The target was a HicB-like antitoxin of toxin-antitoxin system domain-containing protein, from Methylomicrobium.

Target sequence: MKYVAIIEPTNKGFSAYSPDIPGYIAKGVTEESAKDALKEAISYHIEKLREVGLDIPRSYCRAETIDIAT

Starting nanobody (numbered sequentially, like the target): QVQLQESGGGLVQAGGSLRLSCAASGNTDSILSTGWYRQAPGKEREFVAGIFGLLTYYADSVKGRFTISRDNAKNTVYLQMNSLKPEDTAVYYCAADVRGASGQYWGQGTQVTVSS

Here is the predicted structure of the unmutated complex.
Amino acid sequence: MKYVAIIEPTNKGFSAYSPDIPGYIAKGVTEESAKDALKEAISYHIEKLREVGLDIPRSYCRAETIDIAT
Amino acid sequence: QVQLQESGGGLVQAGGSLRLSCAASGNTDSILSTGWYRQAPGKEREFVAGIFGLLTYYADSVKGRFTISRDNAKNTVYLQMNSLKPEDTAVYYCAADVRGASGQYWGQGTQVTVSS
């Protein structure tokens, strides 16, 4: 299962979140560590949802770059 | 390490409302999600509601009557319980899932009693 991750620089490193899982923001000193923290949190959350018999969040979002004429 | 303290339980008549609070202290930045569970006498503990980020989840038996919310500034998760029924009588526990922990952290529980 795949979720889109958005990685943003911060003054202390990087943050990572998924548009399909709003409101949770992971942090790390590097892009990779922020992404890994997000992956770990989502994985744990999905495991807990399955334990209580609830549906997991669907993955709908796609990320693309767009060219802007300048 | 995380500590959870429930409050807001009590005796209420059927059709009434209560708001439970779960105040978290300690290493609260490590909390991934928070949930409410309840246990009535002679029954197994059951899931009531949970919150992860902005996502909220409810057991079918409470949908439309209960609302979970969070105040990050106060490190507190709330359970607003409306249209209460005698069947909602239970000890209500909050539980937190914490990064790196092998299990959930639990509060001591708060009694909710709904009289007819």
């Amino acid at each position: 299962m795949k979720y889109v991750a958005i990685i943003e620089p911060t003054n202390k490193g990087f943050s990572a979140y998924s548009p399909d899982i709003p409101g949770y923001i992971a942090k790390g000193v590097t892009e990779e560590s922020a992404k890994d923290a997000l992956k770990e949190a989502i994985s744990y959350h999905i495991e807990k949802l399955r334990e209580v018999g609830l549906d997991i969040p669907r993955s709908y979002c796609r990320a693309e770059t767009i060219d802007i004429a300048t | 390490q995380v500590q959870l303290q429930e409050s807001g339980g009590g005796l209420v008549q059927a059709g009434g409302s209560l708001r439970l609070s779960c105040a978290a202290s300690g290493n609260t930045d490590s909390i991934l999600s928070t949930g409410w569970y309840r246990q009535a006498p002679g029954k197994e503990r059951e899931f009531v509601a949970g919150i992860f980020g902005l996502l909220t989840y409810y057991a079918d038996s409470v949908k439309g009557r209960f609302t979970i919310s969070r105040d990050n500034a106060k490190n507190t998760v709330y359970l607003q319980m409306n249209s209460l029924k005698p069947e909602d009588t239970a000890v209500y526990y909050c539980a937190a899932d914490v990064r790196g922990a092998s299990g959930q952290y639990w509060g001591q529980g708060t009694q909710v009693t709904v009289s007819s």

Every structure here was predicted, and every verdict on binding was computed from those models rather than measured.

## Round 1: L55P

L55P, in the binder's CDR2, was predicted to be tolerated. The leucine had rested against target I21, P22 and P57, whereas the more compact proline reached only P22. Elsewhere, binder L32 and F52 gave up some packing, while binder S33 gained a hydrogen bond to target Y44 and binder Y37 and F52 picked up contacts. These gains may have offset the losses. The starting design remained the current lead.

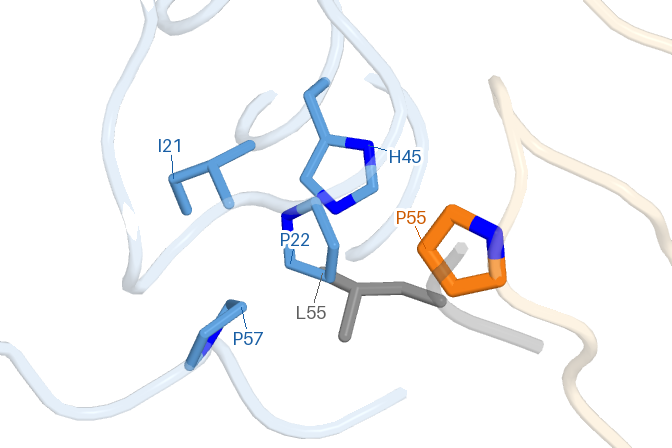
L55P beside target I21, P22, H45 and P57, with the old side chain in gray, the new one in orange and target residues in blue. Only one of the repeated predictions is pictured each time, with dashes for its possible hydrogen bonds; the text follows the consensus of the predictions, so the two can differ.

## Round 2: T56P/V98L

Together, T56P in CDR2 and V98L in CDR3 were predicted to be advantageous. Neither position held a steady contact with the target before or after, and binder L54 and L55 actually lost some packing against the target's prolines, so the contacts did not explain the gain. Proline may have stiffened CDR2, but neither change was tested alone. The pair was carried forward as the current lead.

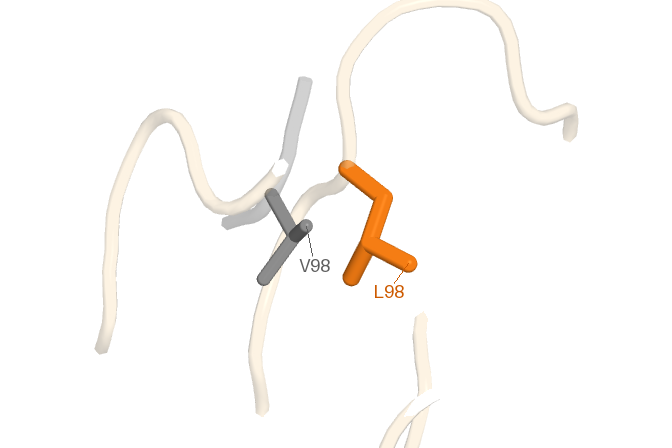
V98L, with no target residue close enough to be drawn.

## Round 3: F52M/L55F

The CDR2 pair F52M/L55F was predicted to be severely damaging. In the current lead, binder F52 lay against target I21, Y24, A41 and H45, while binder L55 only grazed I21, P22, G23 and H45. With a flexible chain replacing the ring at 52 and a bulky ring added at 55, the binder could no longer be placed reliably. Either change could have been responsible, and both were dropped.

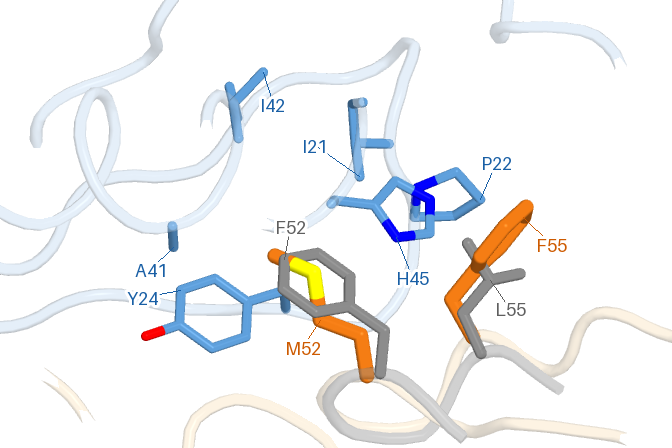
F52M/L55F with target I21, P22, Y24, A41, I42 and H45.

## Round 4: F52L/L55M

At the same two positions, F52L/L55M was predicted to be harmful. Binder L52 kept target Y24 and H45 but no longer reached I21 or A41. Binder M55 settled against target I21, P22 and H45 more firmly than leucine had. A plausible reading was that extra packing at 55 could not replace the broad face of phenylalanine, although the two effects were not separated. The current lead stood.

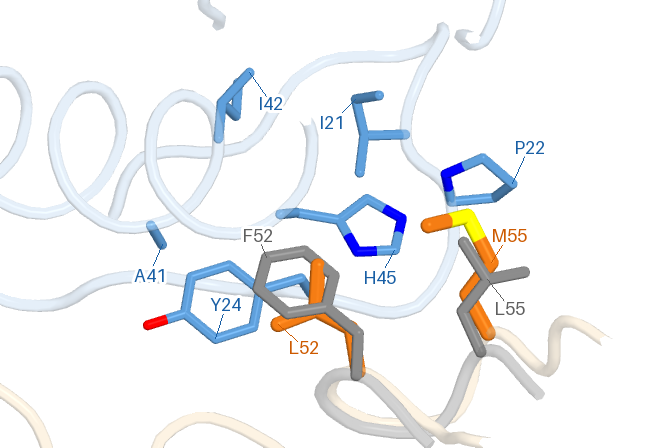
F52L/L55M with target I21, P22, Y24, A41, I42 and H45.

## Round 5: Y58V

Replacing CDR2 Y58 with valine was predicted to be harmless. Both side chains only brushed target L54, suggesting that the ring contributed little. Binder F52 traded target Y24, A41 and H45 for K48 and L49, and binder S33 gained a hydrogen bond to target Y44, without any net benefit. Y58V was not kept.

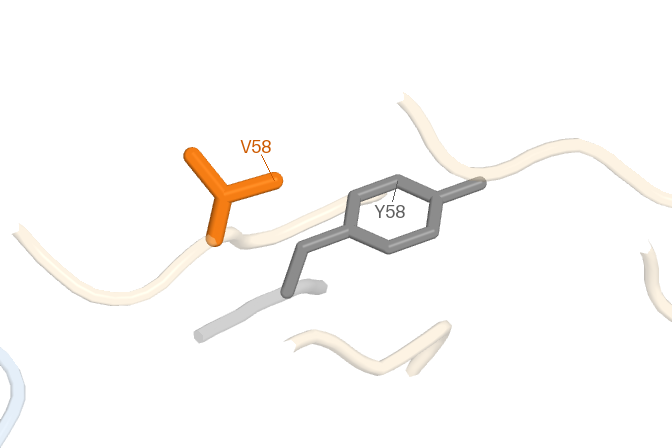
Y58V, with no target residue near enough to appear.

## Round 6: F52T

On its own, F52T was predicted to be highly damaging. The phenylalanine had bridged target loop residues I21 and Y24 and helix residues A41 and H45; with threonine, no dependable binding arrangement emerged. A short, partly polar side chain probably could not cover this largely nonpolar patch. F52 stayed.

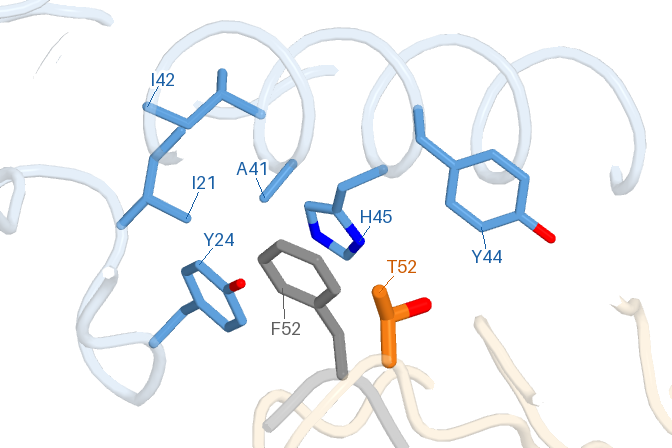
F52T with target I21, Y24, A41, I42, Y44 and H45.

## Round 7: L55P/A101G

Combining L55P with the CDR3 change A101G was predicted to be very harmful. Binder L55 had only skimmed the target's I21–G23 loop and H45, and binder A101 had only skimmed target Y44, so these light contacts did not explain why the modelled placement became unreliable. L55P had been tolerated in round 1, which cast suspicion on the flexible glycine. However, the proline now also sat beside P56, a pairing that might have distorted CDR2. Neither change was retained.

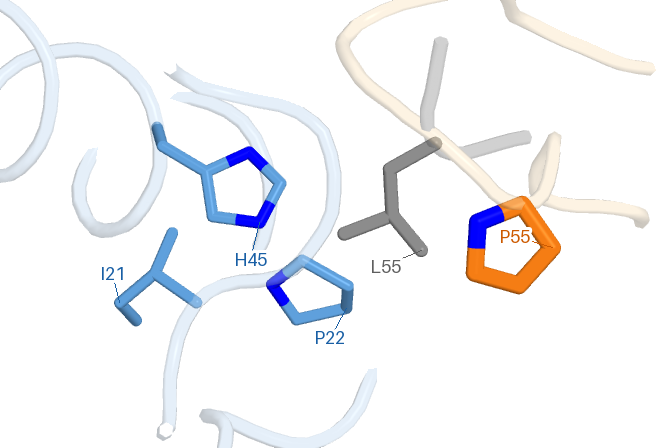
L55P with target I21, P22 and H45.

## Round 8: Y57V/A101V

Y57V in CDR2, made with A101V, was predicted to be damaging. Binder Y57 had stretched across target H45, K48, L49 and L54, but valine reached only the two leucines. Binder V101 had no steady contact. The binder also shifted: its F52 left target Y24 and A41 for K48, and its S33 engaged target Y44. Loss of the tyrosine's reach seemed the likelier cause, though A101V could have contributed. The current lead was unchanged.

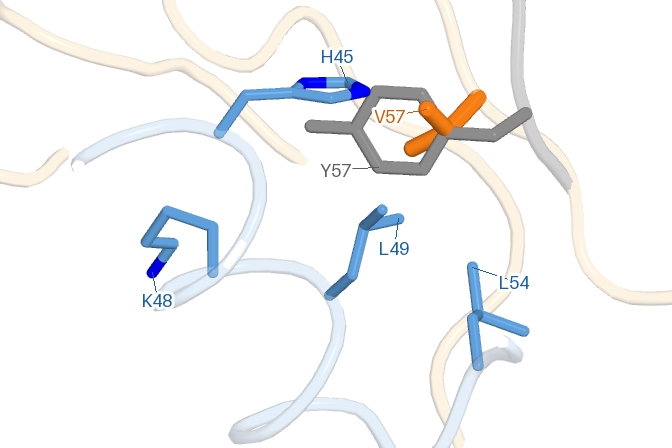
Y57V with target H45, K48, L49 and L54.

## Round 9: Y57K

The single change Y57K was predicted to be strongly harmful. Where tyrosine had covered target H45, K48, L49 and L54, lysine left the complex without a trustworthy model. It removed a flat packing surface and probably brought a positive charge near target K48 and two nonpolar leucines. Y57 was retained.

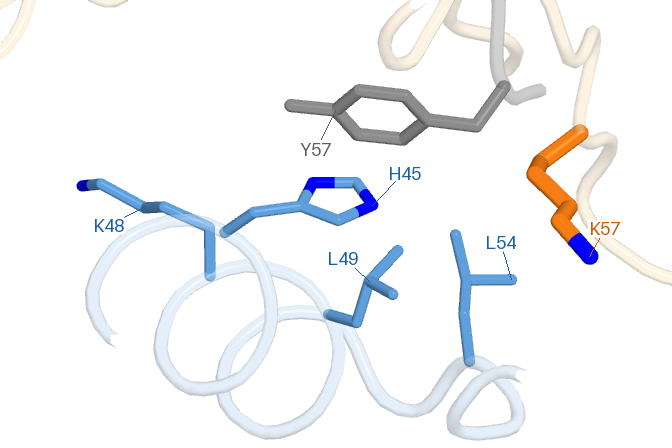
Y57K with target H45, K48, L49 and L54.

## Round 10: F52Y

Though it added only a hydroxyl, F52Y was predicted to be severely damaging. Phenylalanine had fitted against target I21, Y24, A41 and H45, but the tyrosine variant could not be positioned with any certainty. The site perhaps lacked either room or a hydrogen-bond partner for the hydroxyl. An aromatic ring alone was not enough, and the change was discarded.

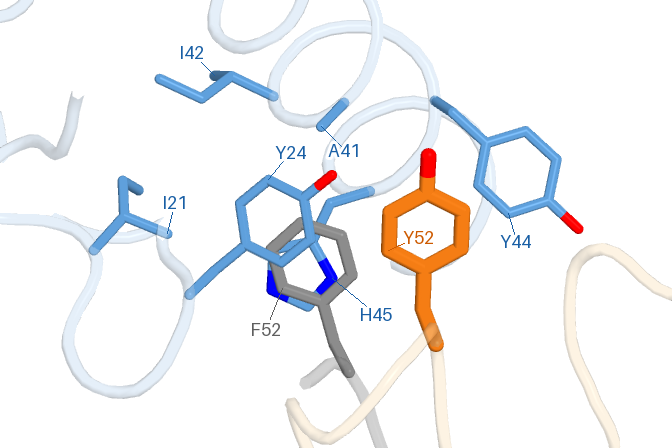
F52Y with target I21, Y24, A41, I42, Y44 and H45.

## Round 11: F52M/Y57S

F52M/Y57S was predicted to be harmful. Binder M52 kept all of phenylalanine's partners and added target I42, and binder L55 regained target P57. Binder S57, however, lost target H45 and K48 and only brushed L49 and L54. The contacts pointed to serine as the main cost, without proving it. They also showed that methionine could occupy the site at 52, so it was unlikely to explain round 3 by itself. Both changes were dropped.

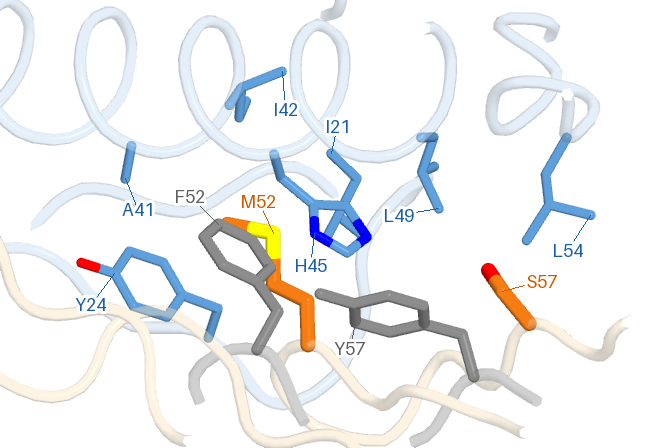
F52M/Y57S with target I21, Y24, A41, I42, H45, L49 and L54.

## Round 12: L55V

Shortening binder L55 to valine was predicted to be tolerated. Glancing contacts with target I21, P22, G23 and H45 gave way to packing against G23. As in round 1, the position seemed not to need leucine's full length. With no clear gain, the current lead kept L55.

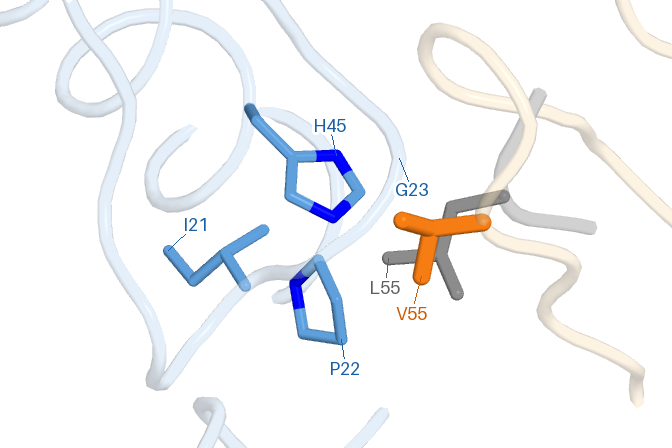
L55V with target I21, P22, G23 and H45.

## Round 13: L32I

In CDR1, L32I was predicted to be helpful. Isoleucine lay against target A41 and Y44 just as leucine had, and binder F52 gained a contact with target I42. Branching closer to the backbone may have suited this face of the helix and let F52 seat more fully. L32I joined T56P/V98L in the current lead.

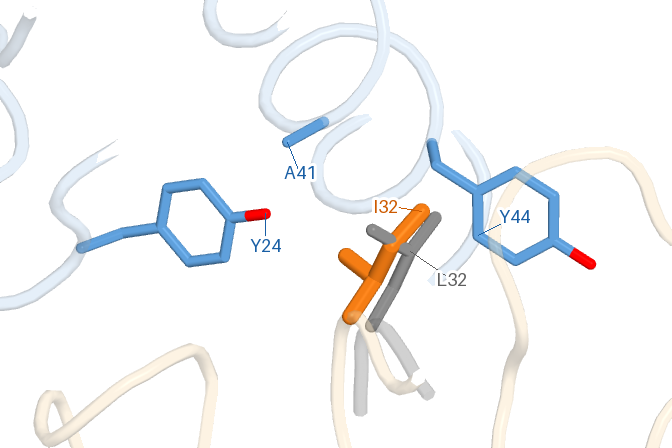
L32I with target Y24, A41 and Y44.

## Round 14: L54Q

Changing the binder's CDR2 L54 to glutamine was predicted to be advantageous. Both residues packed against target G23 and made a backbone-to-backbone hydrogen bond with it, which needs no particular side chain. Binder D97 lost its packing on target Y44, so the contacts gave no evident reason for the gain. A polar side chain may simply have suited a partly exposed position. L54Q was added to the current lead.

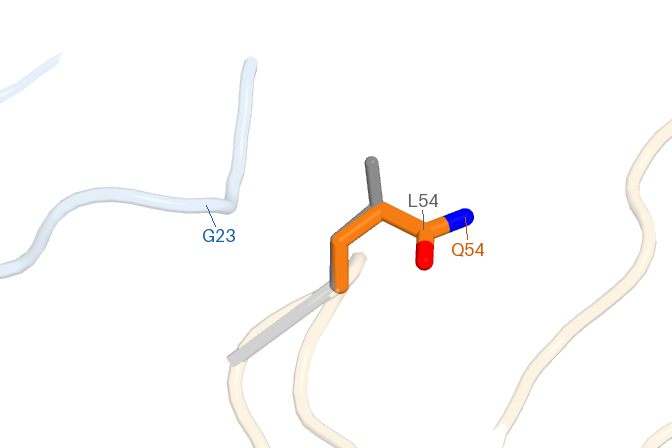
Binder L54Q with target G23.

## Round 15: Y58T

Y58T was predicted to be harmless. Threonine, like tyrosine, made only marginal contact with target L54. Together with Y58V, this suggested that the position could take a smaller side chain, polar or not. The change was not carried forward.

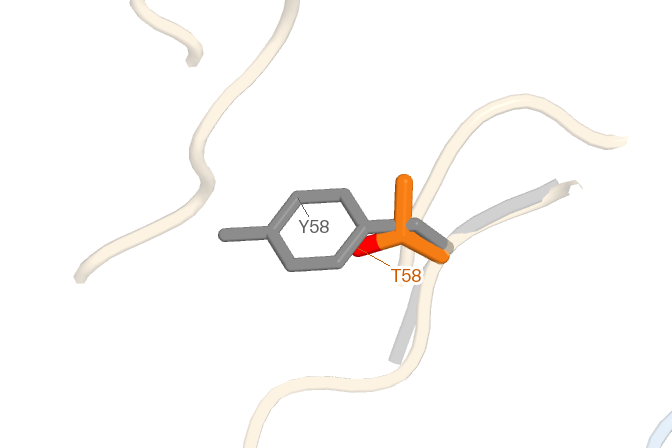
Y58T, with no target residue within drawing range.

## Round 16: Y57H

Histidine in place of binder Y57 was predicted to be highly damaging. It formed a hydrogen bond to target H45 and still packed against H45 and L49, but lost K48 and L54. Binder Q54 switched its backbone hydrogen bond from target G23 to P22, binder F47 reached target L54, and binder D97 gained a hydrogen bond to target Y44. The new bonds apparently could not make up for a smaller, more polar ring. Y57H was dropped.

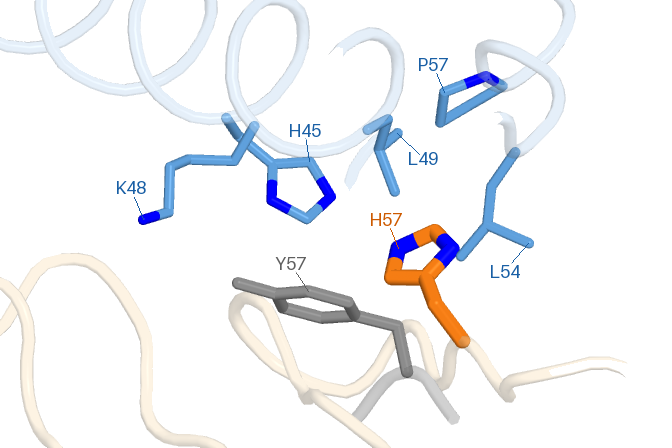
Y57H with target H45, K48, L49, L54 and P57.

## Round 17: Y57K/Y58W

The pair Y57K/Y58W was predicted to be very harmful. It removed the tyrosine spanning target H45, K48, L49 and L54 and enlarged a neighbor that had hardly touched the target, and no credible placement resulted. Y57K had done the same alone in round 9, so it was probably sufficient here, and tryptophan offered no rescue. The current lead stood.

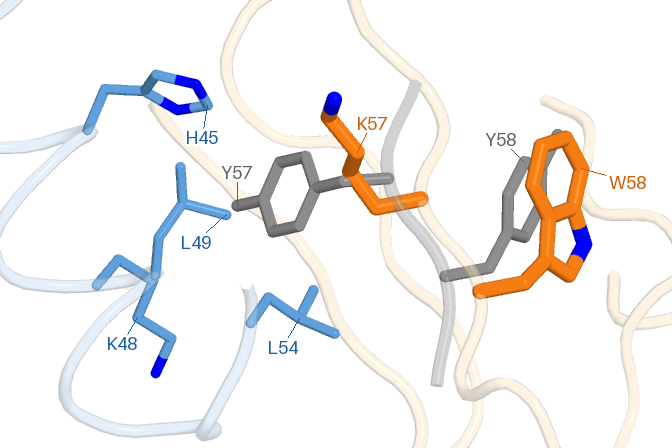
Y57K/Y58W with target H45, K48, L49 and L54.

## What the predictions favored

The best design was the one from round 14, carrying L32I/L54Q/T56P/V98L. It was predicted to bind far better than the starting nanobody, with a confidently modelled interface.

Final sequence: QVQLQESGGGLVQAGGSLRLSCAASGNTDSIISTGWYRQAPGKEREFVAGIFGQLPYYADSVKGRFTISRDNAKNTVYLQMNSLKPEDTAVYYCAADLRGASGQYWGQGTQVTVSS

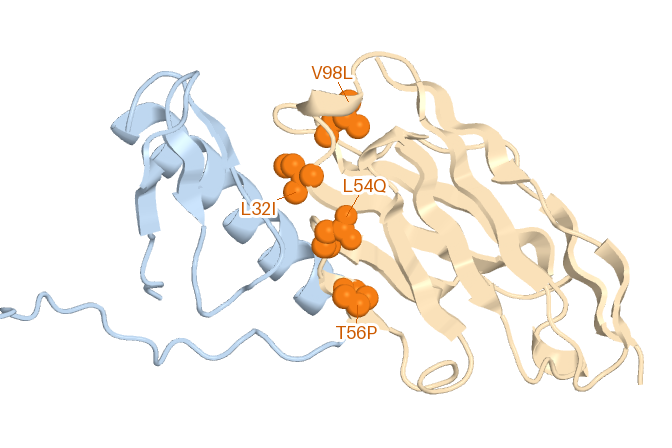
The whole final complex, with the target in pale blue, the binder in pale orange and the side chains that differ from the start as orange spheres.

The predictions favored a binder that covered the target's E40–V52 helix and the neighboring I21–Y24 loop with two CDR2 rings. Position 52 did best with phenylalanine, large and nonpolar, against target I21, Y24, A41, I42 and H45. Position 57 did best with tyrosine, broad enough to span target H45, K48, L49 and L54.

Around these, the models preferred isoleucine at binder 32, against target A41 and Y44, and glutamine at binder 54, with its backbone bonded to target G23. Binder P56 and L98 helped as a pair without steady target contact. In the final model, target K48 also received a hydrogen bond from binder Y37 and a salt bridge from binder D97, binder R99 and G100 engaged target E40, and binder F47 rested on target V52. None of those five binder positions was varied, so their preferences remained untested.

Binder 55 and 58 accepted smaller side chains, though proline at 55 was tolerated only in the starting design. The predictions argued against threonine or tyrosine at 52, against lysine or histidine at 57 and, less directly, against shrinking either ring to a short side chain.